Tuning a minibinder against a Pcc1-like subunit

The target is the Pcc1-like subunit of the KEOPS complex from Methanomicrobiales: MKQVRGLIATTHVDAPGVAASLAPDNLTGMTTTADGNLVTTVIESTQLRSVIASVDDYLMNLAIADEAITLPHENQGKSQPKGIKKVQS

The starting binder has 74 residues: MKKKDSDTEELLNELKDLAKRLKEKIKKFIKSRGGKIPALRLTFTVIDDDDGEEVEIVVIEANDPDALLALKAL

Predicted structure:
């Protein structure tokens, strides 16, 4: 039996904020923690393709979380996103 | 043995392909953040329960020396 682990560590100015934004999107087998300026996510599975998909999804969510922390006062202040029809966050 | 070697070789090839694809994505990701995420470390580890054999692939991308050192200490 093979165990596959993916560990992703990133550095952030607001690591706790990023980790909190990521936690709701984490699936079973994913654990995200923040320590100092580091966000560390561990992904475990018995199938490599599950880890690959989770890593790929995690990086996408990480970009969104980082953007959301930076943009609350700029982006939401516009109120007229002409090119965007979706209102969810 | 033959079964183990075949399974391990397939997994290594998949990990190498994954690492190559994600290396480009991580590089662009770091650059697009404008320094807000100055470094990223990705480590894949595969452990075979039968013989305890371990394969590890590490990718690190950084645009800040202090952030790089912090991730290397992991």
């Amino acid at each position: 039996m093979k165990q596959v682990r993916g560990l992703i560590a990133t550095t952030h100015v607001d690591a706790p904020g990023v980790a909190a934004s990521l936690a709701p999107d984490n699936l079973t087998g994913m654990t995200t923690t923040a320590d100092g300026n580091l966000v560390t996510t561990v992904i475990e599975s018995t199938q490599l393709r599950s880890v690959i998909a989770s890593v790929d999804d995690y990086l996408m969510n990480l970009a969104i979380a980082d953007e959301a922390i930076t943009l609350p006062h700029e982006n939401q202040g516009k109120s007229q996103p002409k090119g965007i029809k979706k209102v969810q966050s | 043995m033959k079964k183990k070697d075949s399974d391990t070789e397939e997994l290594l090839n998949e990990l190498k392909d994954l690492a190559k694809r994600l290396k480009e994505k991580i590089k662009k990701f770091i650059k697009s953040r404008g320094g807000k995420i100055p470094a990223l470390r990705l480590t894949f580890t595969v452990i075979d329960d039968d013989d305890g054999e371990e394969v590890e692939i590490v990718v690190i991308e950084a645009n800040d020396p202090d952030a790089l050192l912090a991730l290397k200490a992991l």

The site combines a strand edge, target Gln3 to Thr11, with a helical face, target Leu48 to Thr70. The binder's first strand pairs with that edge, its first helix lies against the face, and its second helix reaches target Ala9, Thr11 and Leu38. All structures and outcomes here are computed, and none is confirmed by experiment. Each step edits the best design so far, called the reference.

Step 1. Binder Ala39, in the first strand, pairs backbones with target Thr11. Should A39G bind worse than the reference?

Result: No, it should bind better, and it becomes the reference. Gly39 keeps the pairing and adds a backbone hydrogen bond to Thr11. Losing the methyl group may let the strand settle closer.

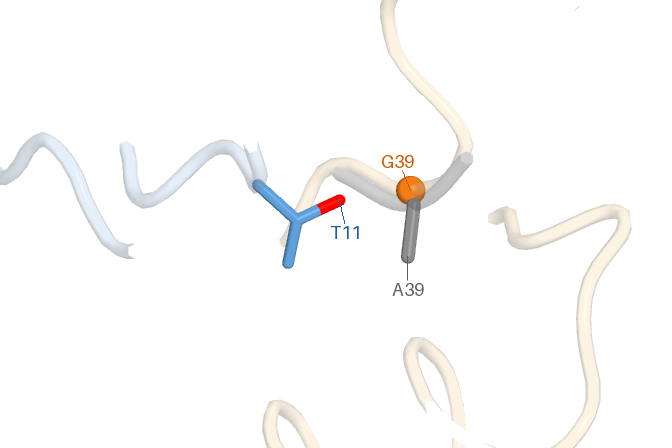
A39G beside target Thr11, with the old side chain gray, the new one orange and target residues blue. These views use one predicted model apiece and draw its polar contacts as dashes; a bond that most other predictions lack is treated as absent in the text.

Step 2. Binder Asp7, in the first helix, has no steady contact, while strand residues Arg41 and Thr43 pair with target Ala9 and Leu7. Is binding gained or reduced with D7E, R41K and T43K?

Result: Reduced, in the prediction. Both pairings survive and Glu7 stays clear, but binder Ile37 slips off target Thr10 and His12. The contacts don't single out a cause.

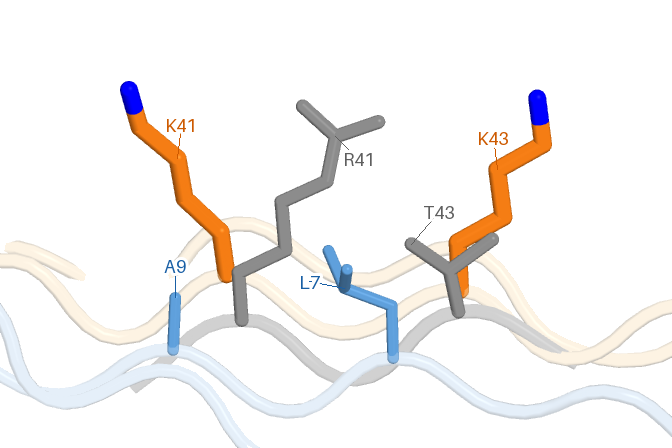
T43K and R41K with target Leu7 and Ala9.

Step 3. Binder Ile47 pairs backbones with target Gln3. Does I47M damage binding?

Result: It does; predicted binding suffers badly. Met47 keeps the pairing and reaches target Arg5, yet binder Lys36 and Ile37 lose packing at the strand's other end. Isoleucine, branched next to the backbone, may hold the strand's shape better.

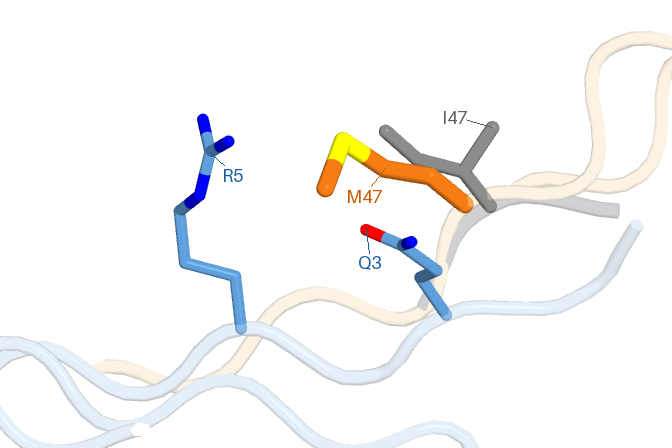
I47M with target Gln3 and Arg5.

Step 4. Binder Ile37, in the loop before the strand, nestles against target Thr10, His12, Leu62 and Asp66. Is I37L harmful or helpful?

Result: Harmful, the prediction suggests. Leu37 holds none of those contacts steadily. The side chains are the same size, so this spot probably selects for shape.

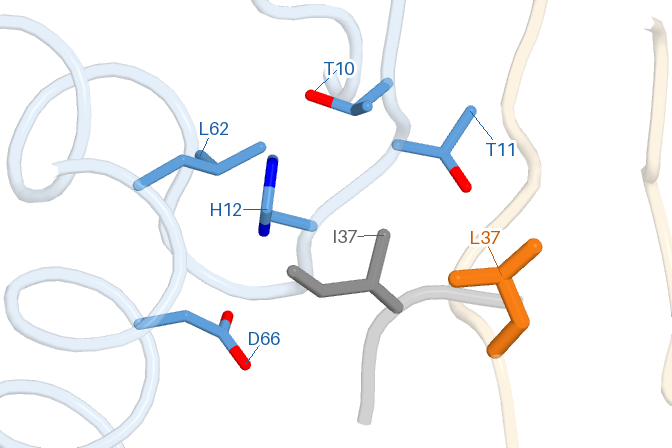
I37L with target Thr10, Thr11, His12, Leu62 and Asp66.

Step 5. Binder loop residue Asp50 grazes target Met1, and Ala67 in the second helix rests on target Thr11. Would D50M with A67Q hurt how the binder sticks?

Result: Yes, it's predicted to hurt a lot. Neither new residue finds a steady partner, and binder Pro38 also leaves Thr11. Glutamine may be too large for alanine's place, though the edits aren't separated.

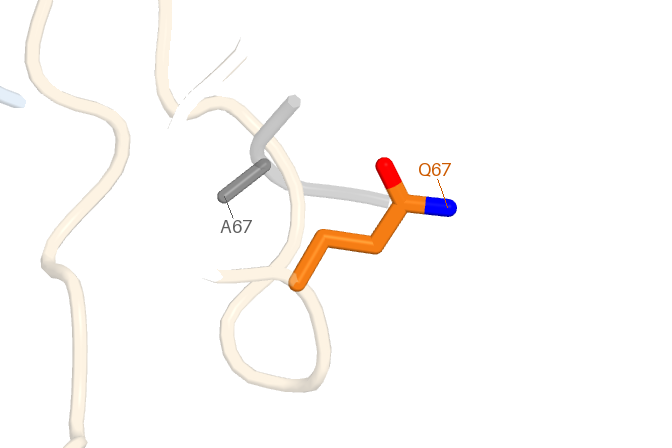
A67Q, with the old binder laid onto the new pose and no target residue close enough to draw.

Step 6. Binder Gly39 hydrogen-bonds to target Thr11, and Leu40 lies against target Ile8 and Thr10. Should G39N with L40Q bind worse?

Result: Yes, far worse by prediction, with no reliable placement of the binder. Asparagine may crowd position 39, or glutamine's polar amide may sit badly against Ile8.

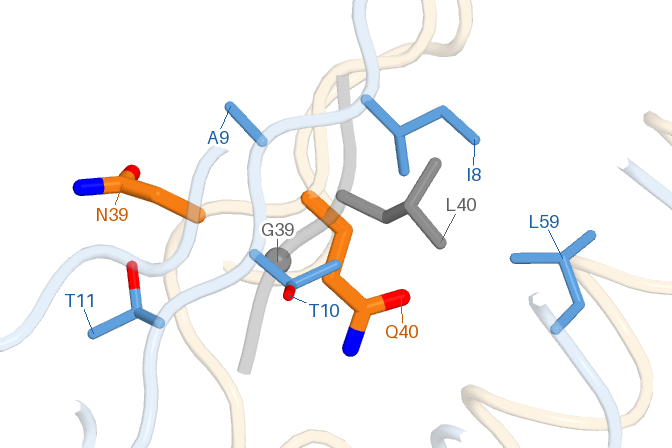
G39N and L40Q with target Ile8, Ala9, Thr10, Thr11 and Leu59.

Step 7. Binder Arg41 pairs with target Ala9, and the terminal Leu74 brushes target Ala9 and Leu38. Is binding gained or reduced with R41I and L74I?

Result: Neither; predicted binding is about unchanged, so the reference stays. Ile41 keeps the pairing and adds packing on Ala9, while Ile74 settles on Leu38. These hydrophobic contacts seem to add little.

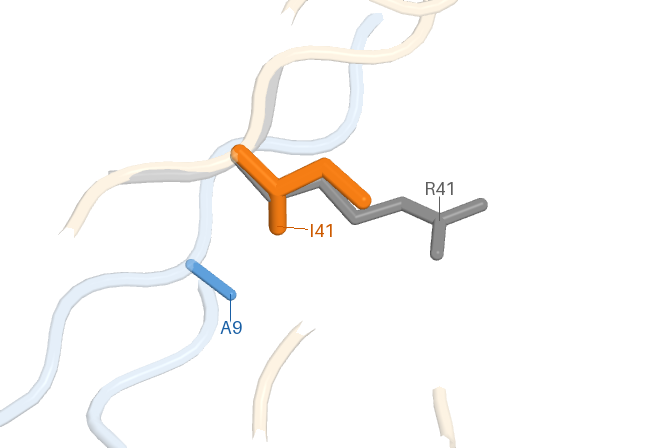
R41I with target Ala9.

Step 8. Binder Asp50 only skims target Met1. Does D50Q alone damage binding?

Result: It doesn't; predicted binding is stable, and the edit isn't kept. Gln50 has no steady contact. The charge seems dispensable in this reference, which points tentatively to A67Q in step 5, although methionine at 50 could behave differently.

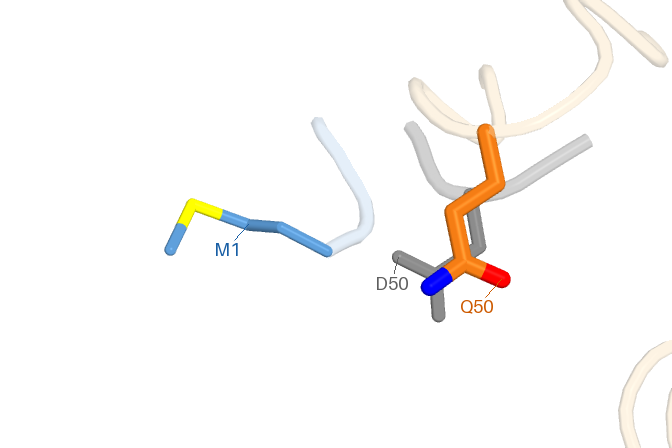
D50Q with target Met1.

Step 9. Binder Phe44, in mid-strand, lies against target Gly6, Val51, Ile52 and Val55. Is F44P harmful or helpful?

Result: Very harmful, apparently, as the predicted complex loses any dependable arrangement. Proline removes the ring from a hydrophobic patch and lacks the backbone NH that sheets rely on, so packing and fold probably both suffer.

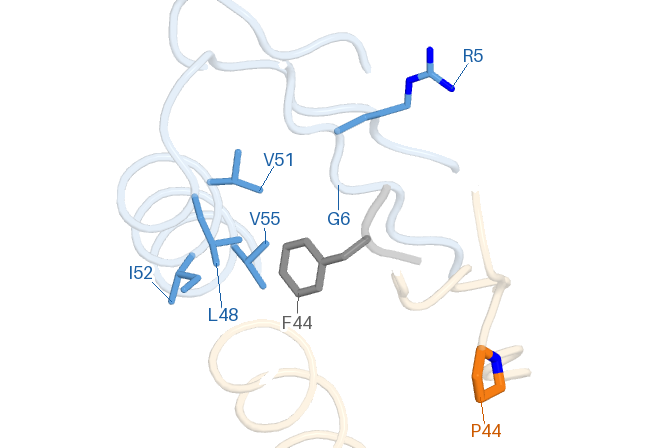
F44P laid onto the earlier design's pose, with target Arg5, Gly6, Leu48, Val51, Ile52 and Val55.

Step 10. Binder Lys36 touches and hydrogen-bonds to target Thr70, Leu42 contacts target Val55, and loop residue Asp49 pairs with and leans on target Met1. Would K36R, L42I and D49K together hurt?

Result: No, they should help, and this becomes the reference. Arg36 keeps Thr70 and adds packing and a salt bridge with target Asp66. Ile42 shifts to target Ile8, Lys49 keeps the pairing and touches target Gln3, and binder Asp50 now hydrogen-bonds to Met1's backbone. Arginine's broad charged tip plausibly suits Asp66, but the three edits share the credit.

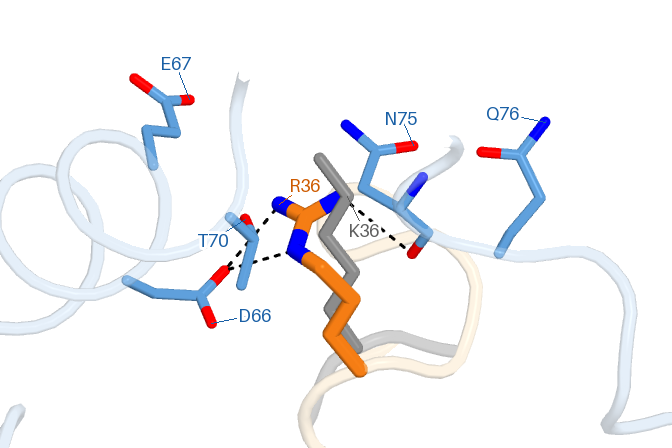
K36R, with the old binder laid onto the new pose, beside target Asp66, Glu67, Thr70, Asn75 and Gln76.

Step 11. Along the binder's strand, Leu40 touches target Thr10, Arg41 pairs with target Ala9, and Asp48 forms a salt bridge with target Lys2. Should L40V, R41E and D48Q bind worse?

Result: Yes, they are expected to bind far worse, and no trustworthy pose emerges. Valine has less reach, glutamate reverses a charge, and glutamine cannot form the salt bridge. Any of these could contribute.

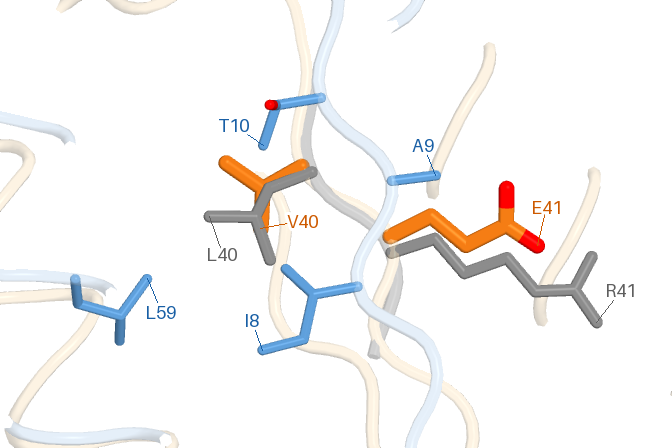
L40V and R41E with target Ile8, Ala9, Thr10 and Leu59.

Step 12. Binder Leu12, in the first helix, grazes target Ser89, and Asp50 hydrogen-bonds to target Met1's backbone. Is binding gained or reduced with L12A and D50N?

Result: Sharply reduced, as modelled. Ala12 has no steady contact and Asn50 only brushes Met1. The binder shifts, and its Arg36 and Ile37 stop packing against target Asp66. Since position 50 tolerated glutamine earlier, lost support for the helix from Leu12 is a suspect, though Asp50's newer bond could matter too.

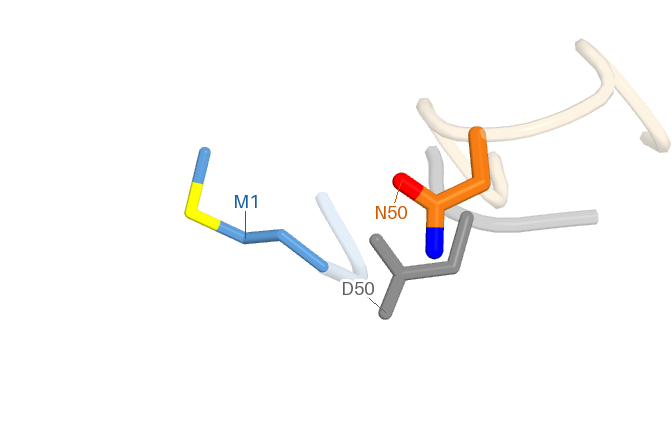
D50N with target Met1.

Step 13. Binder Ile57, in the second strand, and Asp64, in a loop, make no lasting target contact. Do I57T and D64E damage binding?

Result: They do; computed binding suffers. Neither replacement engages the target, but the pose moves and binder Val46 leaves target Val4. The effect is presumably indirect, perhaps through the binder's own packing.

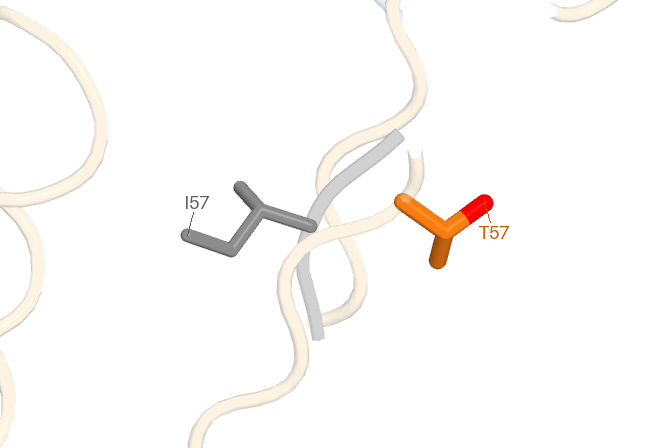
I57T, with the old binder laid onto the new pose and no target residue near enough to draw.

Step 14. Binder Arg36 lies across target Asp66 and Thr70, with a salt bridge to the former and a hydrogen bond to the latter. Is R36N harmful or helpful?

Result: Very harmful, by prediction. Asn36 scarcely reaches Asp66, and binder Arg33 loses its hydrogen bond to target Ala63's backbone. This lone edit suggests that position 36 needs length and positive charge.

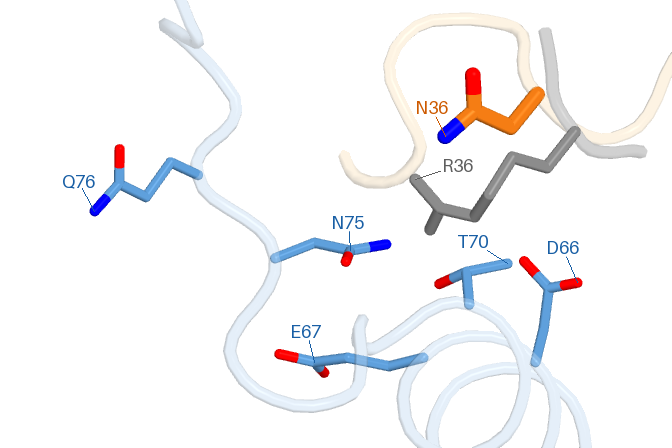
R36N with target Asp66, Glu67, Thr70, Asn75 and Gln76.

Step 15. Binder Leu22, in the first helix, has no steady contact, Ile47 pairs with target Gln3, and Ala62, in the second strand, skims target Lys82 and Gly83. Would L22K, I47K and A62L hurt?

Result: Yes, they're predicted to hurt badly. Lys47 keeps its pairing and Leu62 finds no partner. Lys22 forms a salt bridge with target Asp56, but binder Lys25 loses its own and the pose shifts. The bridge may merely change hands, and position 47 again loses its branching, though no edit is isolated.

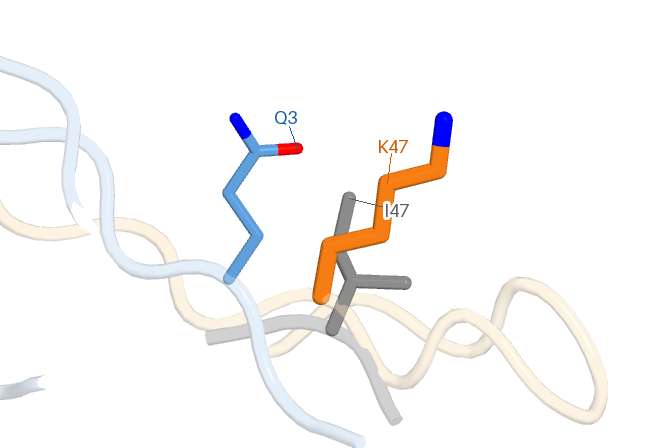
I47K with target Gln3.

Step 16. Binder Leu40 rests on target Thr10, and Arg41 pairs with target Ala9. Should L40M with R41K bind worse?

Result: No, it should bind better, and it becomes the reference. Met40 touches target Ile8, Thr10 and Leu59, and binder Lys25 also meets Leu59. Lys41 simply keeps the pairing. Flexible methionine spanning the target's strand and helix is the likelier cause, although it is never tried alone.

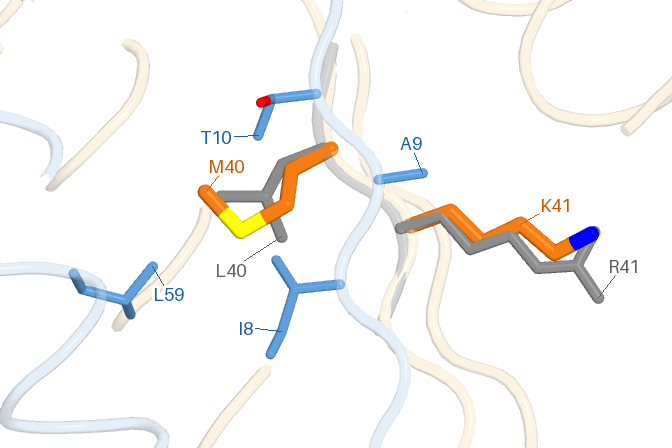
L40M and R41K with target Ile8, Ala9, Thr10 and Leu59.

That design is the best overall, with a confidently modelled interface and far better predicted binding than the start. It carries K36R, A39G, L40M, R41K, L42I and D49K: MKKKDSDTEELLNELKDLAKRLKEKIKKFIKSRGGRIPGMKITFTVIDKDDGEEVEIVVIEANDPDALLALKAL

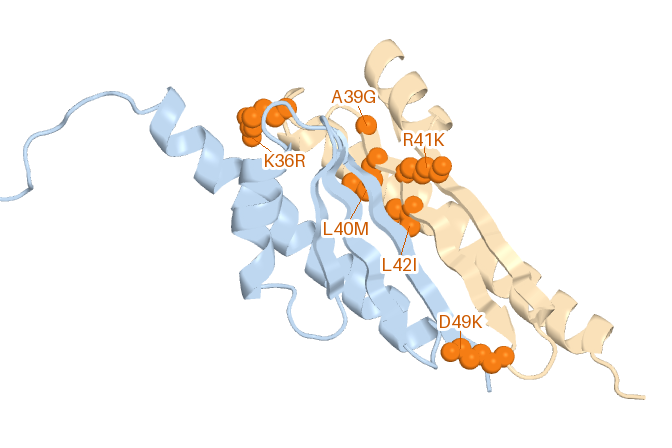
The whole final complex, with the target pale blue, the binder pale orange and side chains that differ from the start as orange spheres.

The predictions favor a binder whose strand, positions 39 to 47, pairs along target Gln3 to Thr11, with glycine at 39 and branched isoleucine at 47. Facing the hydrophobic patch of target Ile8, Val51, Val55 and Leu59, they favor Met40, Ile42 and Phe44. Binder position 41 bonds through its backbone and appears more tolerant.

Around target Asp66 and Thr70, the predictions favor a long, positive side chain at binder position 36 and the specific shape of Ile37. The best design also retains small Ala67 against target Thr11, helix packing from Leu15, Leu18 and Phe29, and salt bridges from Lys25, Arg33 and Asp48 to target Asp56, Asp66 and Lys2.

They disfavor proline at binder position 44, leucine at 37, methionine at 47 and a short, neutral residue at 36. Combined edits also counsel against polar or smaller residues at 40, bulk at 67, and casual changes to hydrophobic residues that may support the binder's own fold.